# Designing a nanobody against Arabidopsis glutathione S-transferase F8

The target is the C-terminal domain of chloroplastic glutathione S-transferase F8 from Arabidopsis thaliana.

Target sequence: CKKVKATTNVWLQVEGQQFDPNASKLAFERVFKGMFGMTTDPAAVQELEGKLQKVLDVYEARLAKSEFLAGDSFTLADLHHLPAIHYLLGTDSKVLFDSRPKVSEWIKKISARPAWAKVIDLQKQ

Starting nanobody, numbered sequentially along the chain: EVQLVESGGGLVQPGGSLRLSCAASGRTSSIQDMAWYRQAPGKGRELVAGILRFDLKFYADSVKGRFTISRDNAKNTLYLQMNSLRPEDTAVYYCVAVVRDDGRPIAPGSGVTLYWGQGTLVTVSS

Predicted structure:
């Protein structure tokens, strides 16, 4: 359906332009730097968390009225969030997700899907 | 017990392109994350690009838009496509792998083992 495809494309753009730049850089600061002996930049973390909170507030409002980001069905627009979320849930930034009930519920739901399990299995190969 | 071997370095003119490869062998199923570092003469090693599990990618600001990191898990090979090369990109480029024994996600402060390759020289000069 053209409407479902268009809505999915909108939320893929939101992920790529709003969520991912902030979430990925936050994961770099909190996770990747530690692995390579680099020092986390606290000012960068504070700025990135601030920006990410605003994105997640939009998600919270959307998910109060929609089961998944692009509508009633799971799509790539949901799945594309999981790599960065996976890393951030292991950090103090976890609170950004846990403090938002609809976002938290959405993460649990999409993390349990076979599509995510397949992504995890492909990374082990 | 992971071995990393870089290749693809060489002499190239400014504006040119090179593709670096890093072949991993040994306990490759234990590799979680990979990265490229470089070391210019007289300088310390600096991060160029990294690729975490699930293809989460990072780039140094100085190379963003010009370099692309990727990997082929079936071939256990990490790549760095370097376009629009500049003299300041001249360095020895190192492949790095992050390994955890049990395959768990890496968290801040976790014990990990880093494996480094021998390096491959890239010279960008007229």

All structures and binding effects here are inferred by computation, and none is measured.

## Round 1: F58Y

F58Y adds a hydroxyl to the binder's CDR2 residue Phe58, which rests against target Ser24, Ala27, Phe28 and Phe32. Applied to this binder, the substitution is predicted to be detrimental to binding, so the starting sequence remains the working design. No reliable binding mode emerges. A hydroxyl may be costly to bury in this largely nonpolar patch.

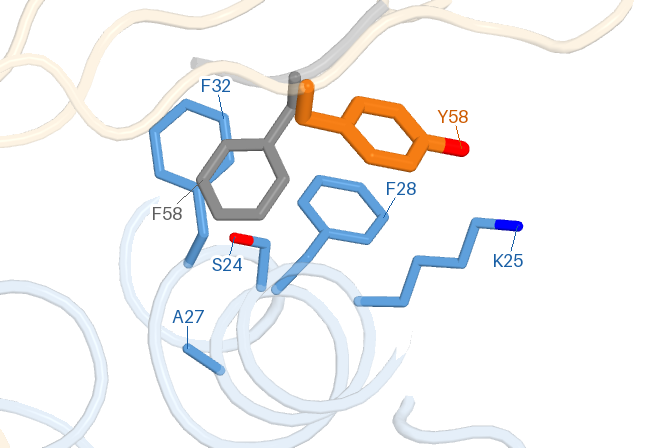
F58Y near target Ser24, Ala27, Phe28 and Phe32, with the old side chain gray, the new one orange and target residues blue. Each close-up shows one of several predicted models, with close polar atoms joined by dashes; the text follows the consensus of the predictions, so the two can differ.

## Round 2: V98A and G109A

In CDR3, V98A trims a side chain touching target Phe36, and G109A adds a methyl where there is no stable contact. This variant is predicted to bind better and becomes the working design.

Binder Ala98 still meets target Phe36, and Ala109 reaches target Gly34. Binder Asp33 and Ala35 gain contacts with target Phe36 and Phe32 respectively, while the binder's Arg53 forms a hydrogen bond to the backbone of target Gln123. The surfaces may settle closer together, though neither substitution can be credited alone.

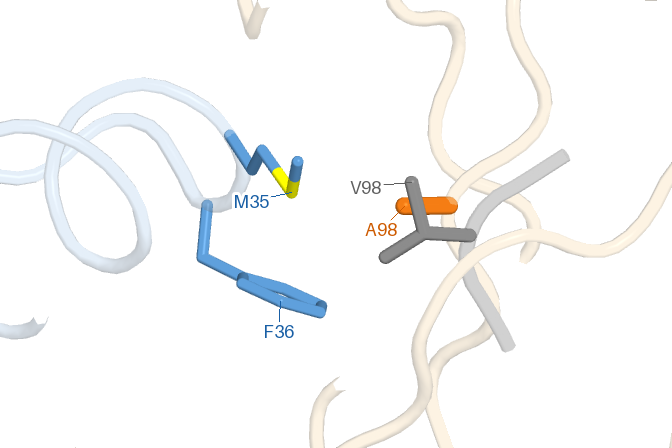
V98A beside target Met35 and Phe36.

## Round 3: A35I and L114F

A35I enlarges a CDR1 residue touching target Phe32 and Phe36, and L114F enlarges a CDR3 residue touching the same Phe36. Predicted binding is greatly diminished, and both are discarded. The model cannot place the variant with confidence, perhaps because the space around target Phe36 is already full.

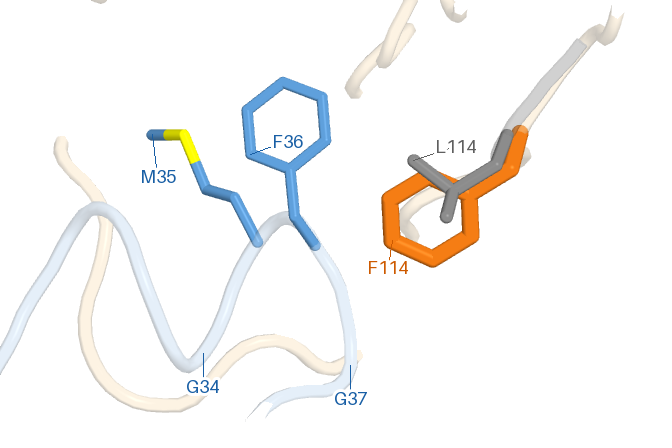
L114F laid onto the earlier design's pose, near target Gly34, Met35, Phe36 and Gly37.

## Round 4: I51Y

I51Y replaces a CDR2 isoleucine that only grazes target Phe32. Computed binding trails that of the working design, so Ile51 stays. The tyrosine finds no lasting contact, and binder Arg53 loses its hydrogen bond to the backbone of target Gln123. Position 51 usually faces the nanobody core, where a larger ring could disturb the loop.

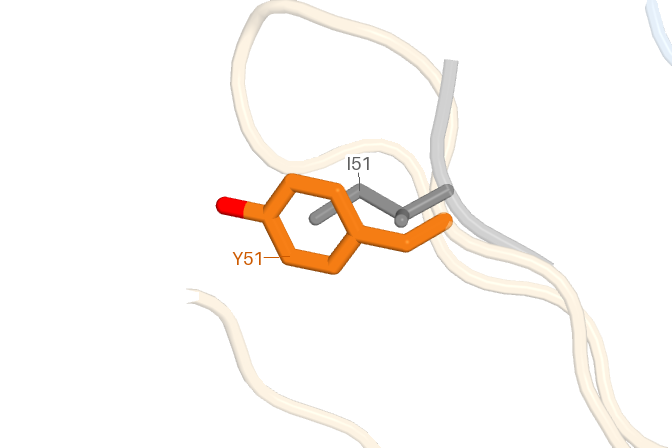
I51Y, with no target residue close enough to draw.

## Round 5: A98F and A107Y

A98F and A107Y put rings on two CDR3 alanines, the first lying against target Phe36 and the second brushing target Met35. The pair is predicted to be highly detrimental to binding and is dropped. No dependable complex results. Crowding at position 98 would fit the earlier gain with alanine, but the tyrosine could also be responsible.

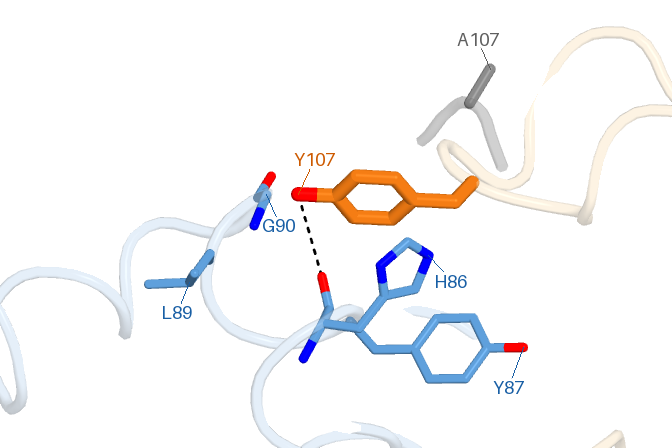
A107Y with target His86, Tyr87, Leu89 and Gly90.

## Round 6: Q32H

Q32H changes a CDR1 glutamine that has no consistent target contact. The modelled interface binds better, and His32 joins the working design. The histidine just reaches target Gln123 and Lys124. Binder Leu56 gains contact with target Pro83, while binder Phe54 loses contact with target Tyr87. These small shifts do not clearly explain the gain.

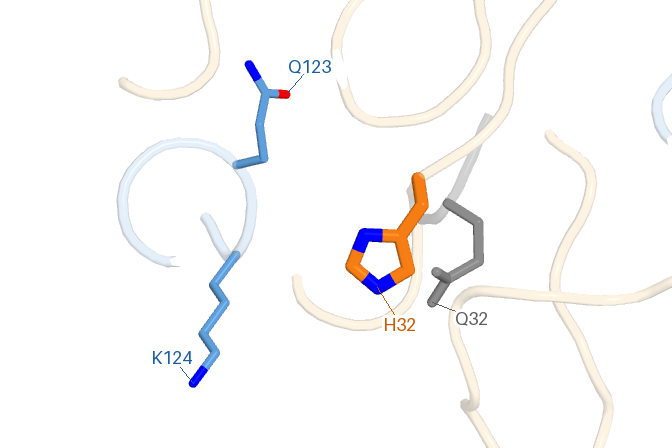
Q32H near target Gln123 and Lys124.

## Round 7: L52Y

L52Y replaces the CDR2 leucine nestled among target Phe32, Met35 and Tyr87. The mutant's predicted binding is sharply diminished, and leucine is retained. The variant has no convincing placement on the target. A long, rigid ring with a polar tip probably fits poorly between these bulky side chains.

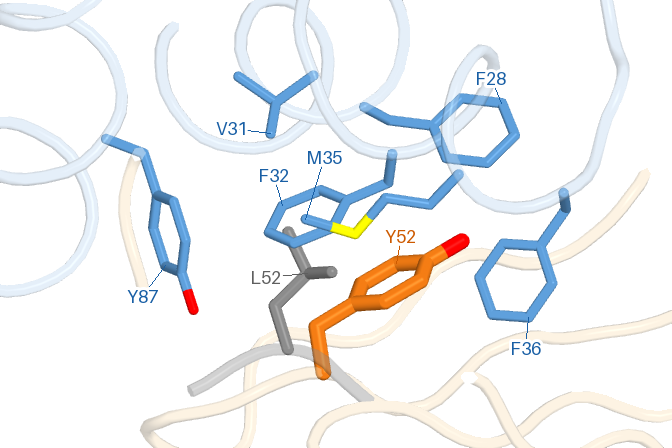
L52Y among target Phe28, Val31, Phe32, Met35, Phe36 and Tyr87.

## Round 8: F58Y

F58Y is now applied to the updated binder, whose Phe58 contacts target Phe28 and Phe32. Predicted binding falls far behind that of the working design, which is unchanged. The tyrosine keeps target Phe28 but loses Phe32, again suggesting that the patch accommodates a hydroxyl poorly.

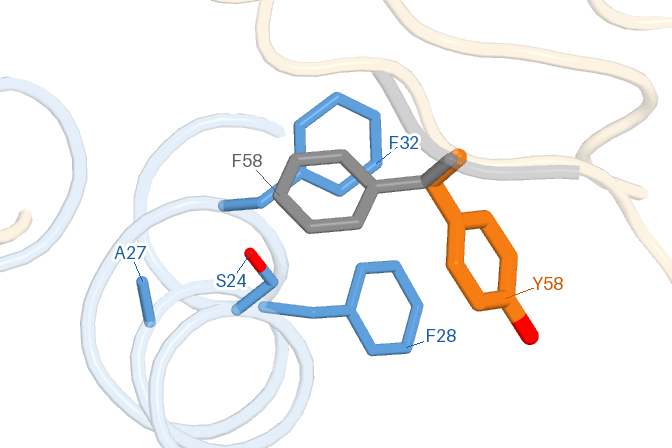
F58Y beside target Ser24, Ala27, Phe28 and Phe32.

## Round 9: G50P and L52I

In CDR2, G50P replaces a glycine that skims target Phe32, and L52I moves the branch point of the side chain touching target Phe32, Met35 and Tyr87. Together they are predicted to harm binding severely, and neither is kept.

The binder shifts position. Its Pro50 meets target Phe28 and Phe36, and its Ile52 meets target Phe32 and Phe36. Among other changes, binder Asp33 loses a hydrogen bond to target Tyr87, and framework Leu47 leaves target Phe32. Either proline's constrained backbone or isoleucine's shape could disrupt the fit.

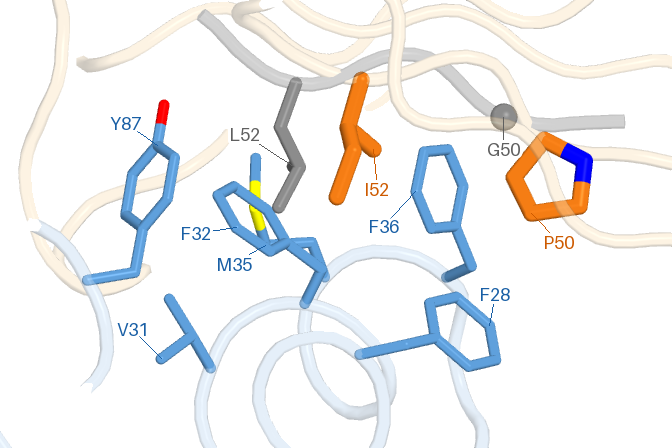
G50P and L52I with target Phe28, Phe32, Met35, Phe36 and Tyr87.

## Round 10: L52K and A107I

L52K puts a charge where leucine contacts target Phe32, Met35 and Tyr87, and A107I enlarges an alanine that now rests on target Met35. This variant is expected to bind far worse and is set aside. Its binding geometry is uncertain. Burying lysine among nonpolar groups is a plausible cause, although the effect of A107I is not separated.

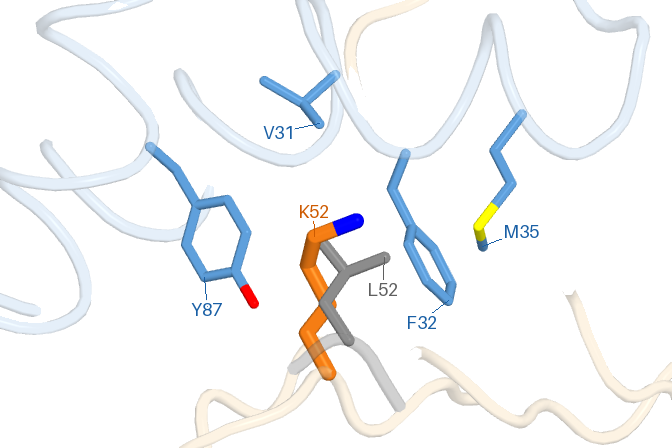
L52K near target Val31, Phe32, Met35 and Tyr87.

## Round 11: L52M and P108A

L52M gives the same leucine site a flexible, nonpolar chain, and P108A replaces a CDR3 proline currently without stable contact. Computed binding is diminished, so the working design stands.

The methionine keeps target Phe32 and Tyr87 but trades Met35 for Val31, and binder Lys64 approaches the like-charged target Lys25. Across the variants at position 52, leucine's shape seems to matter along with its hydrophobicity.

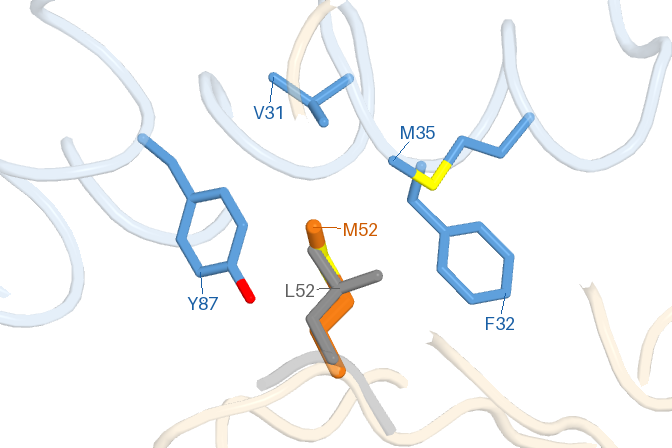
L52M near target Val31, Phe32, Met35 and Tyr87.

## Round 12: S29F and F54V

S29F enlarges a CDR1 serine that lightly touches target Lys124. F54V shrinks the CDR2 residue seated against target Pro83, His86, Trp116, Val119, Ile120 and Gln123. Predicted binding surpasses that of the working design, and both substitutions are carried forward.

Binder Phe29 only brushes target Gln125. The valine gives up target His86 and Ile120 but gains Tyr87. Binder His32 settles against target Gln123, while binder Asp33 loses target Phe36 and its hydrogen bond to Tyr87. An aliphatic side chain may suit this pocket better than a ring, but the credit cannot be divided.

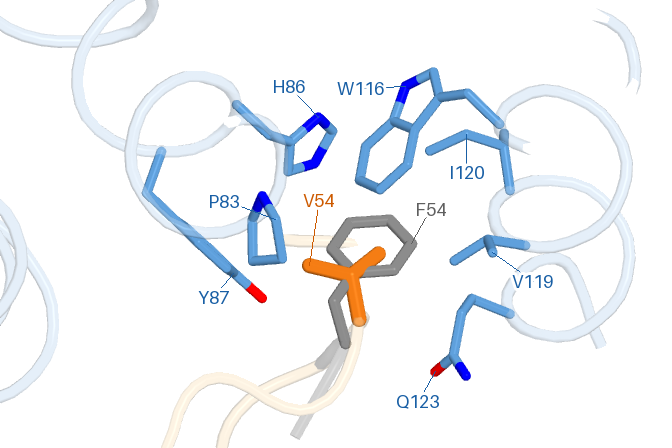
F54V among target Pro83, His86, Tyr87, Trp116, Val119, Ile120 and Gln123.

## Round 13: F58L and I106F

F58L removes the ring lying against target Ala27, Phe28 and Phe32, and I106F adds one where CDR3 touches target Met35. The combination is predicted to be strongly detrimental to binding and is rejected. No trustworthy arrangement of the partners appears. Lost aromatic packing at position 58 or crowding at 106 could account for this.

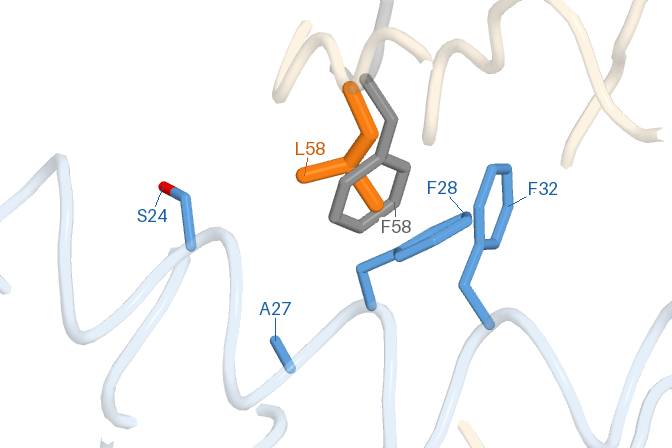
F58L beside target Ser24, Ala27, Phe28 and Phe32.

## Round 14: G103P and P105N

G103P and P105N alter CDR3 positions with no persistent target contact. The modelled interface binds about the same, and neither is adopted. Both new residues stay clear of the target. Binder Arg100 replaces Ile106 against target Met35, possibly an even exchange.

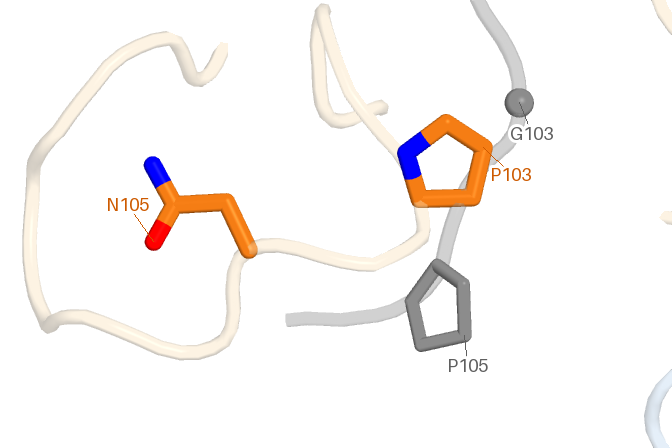
G103P and P105N, with the old binder laid onto the new pose and no target residue close enough to draw.

## Round 15: R104D

R104D reverses the charge of a CDR3 residue that does not steadily engage the target. Predicted binding is essentially preserved, and the working design keeps Arg104. The aspartate also finds no partner, which may be why its charge matters little. Binder Ile106 loses target Met35 without evident cost.

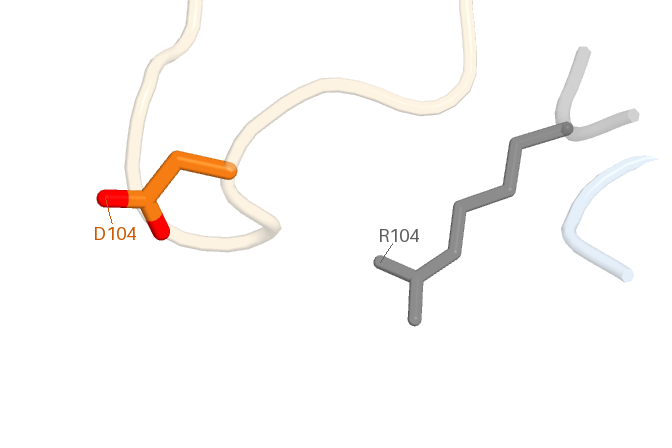
R104D, with the old binder laid onto the new pose and no target residue within drawing range.

## Round 16: G103P and P108A

G103P and P108A add one CDR3 proline and remove another, both at positions lacking regular contact. Computed binding resembles that of the working design, which stays in place. Neither new residue engages the target, though binder Asp33 regains target Phe36. This tolerance points to L52M as the likelier cause of the loss in round 11.

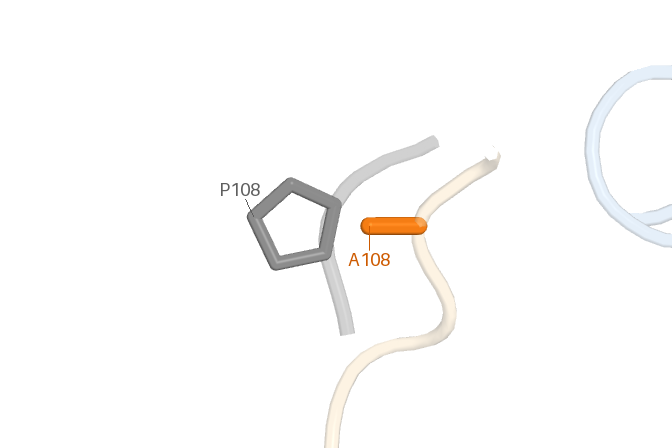
P108A, with no target residue near enough to show.

## Round 17: H32Q and G103N

H32Q reverts the histidine that now touches and hydrogen-bonds to target Gln123, and G103N changes a glycine without stable contact. The pair is predicted to be neutral for binding and is not retained.

The glutamine lies against target Gln123 and bonds to its backbone. Binder Arg53 loses its own bond to that backbone, and binder Ile106 leaves target Met35. One hydrogen bond may replace another, so histidine's earlier advantage could depend on its surroundings.

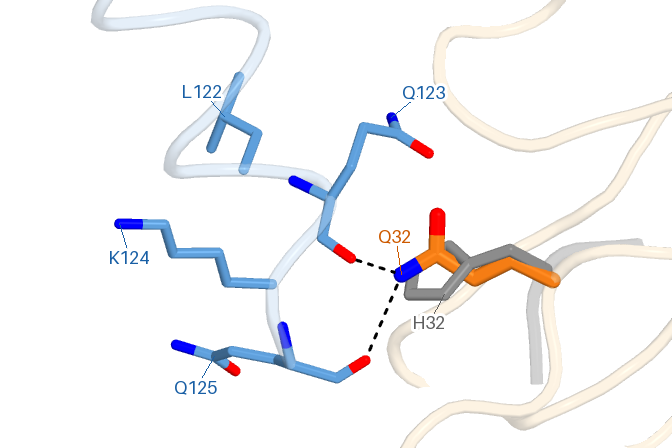
H32Q near target Leu122, Gln123, Lys124 and Gln125.

## Round 18: V54L

V54L lengthens the side chain touching target Pro83, Tyr87, Trp116, Val119 and Gln123. The variant is predicted to bind better and becomes the working design.

Leucine recovers target His86 and Ile120, which phenylalanine once reached, and keeps Tyr87 while losing Val119. Binder His32 no longer packs against target Gln123. Leucine probably fills the pocket more fully than valine, without the rigid bulk of a ring.

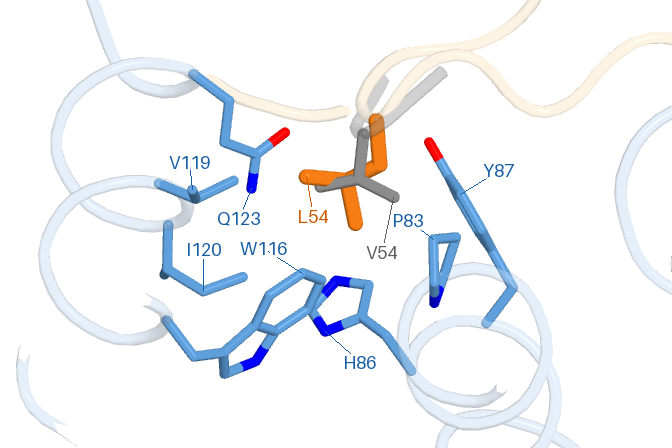
V54L among target Pro83, His86, Tyr87, Trp116, Val119, Ile120 and Gln123.

## The resulting design

The best design overall comes from round 18 and carries S29F, Q32H, F54L, V98A and G109A. It is predicted to bind far better than the starting nanobody, with a confidently modelled interface.

Final sequence: EVQLVESGGGLVQPGGSLRLSCAASGRTFSIHDMAWYRQAPGKGRELVAGILRLDLKFYADSVKGRFTISRDNAKNTLYLQMNSLRPEDTAVYYCVAAVRDDGRPIAPASGVTLYWGQGTLVTVSS

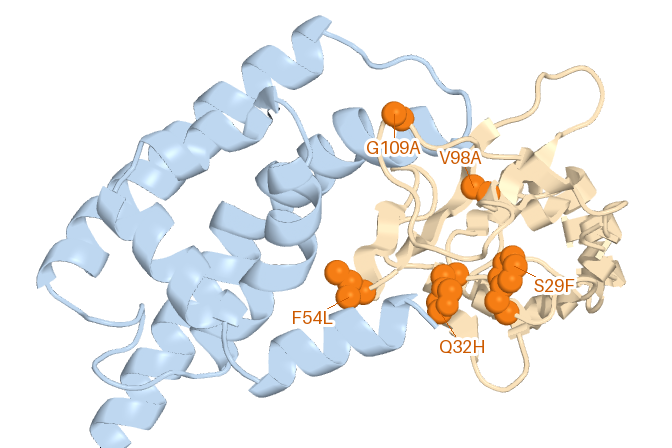
The final complex, with the target pale blue, the binder pale orange and side chains that differ from the start as orange spheres.

## What this target wants from a binder

The predictions favor closely fitted nonpolar side chains on two helical surfaces. On the first, target Phe28, Phe32, Met35 and Phe36 are covered by binder residues including Leu47, Leu52 and Phe58, with binder Ala35, Val96, Ala98 and Leu114 gathered around target Phe36. Leucine is preferred at position 52, phenylalanine at 58 and, on the evidence of paired substitutions, alanine at 35 and 98.

On the second, the pocket formed by target Pro83, His86, Tyr87, Trp116, Ile120 and Gln123 favors a medium aliphatic residue at binder position 54, with leucine the best tried. Alongside it, binder Arg53 hydrogen-bonds to target Tyr87 and Gln123, and binder Leu56 covers target Ala84 and Tyr87.

Changes at binder positions 103 to 105 and 108 appear to offer little. The predictions disfavor tyrosine at 51, 52 or 58, as well as combinations that put proline at 50, introduce a charge at 52, or add bulk around target Met35 and Phe36.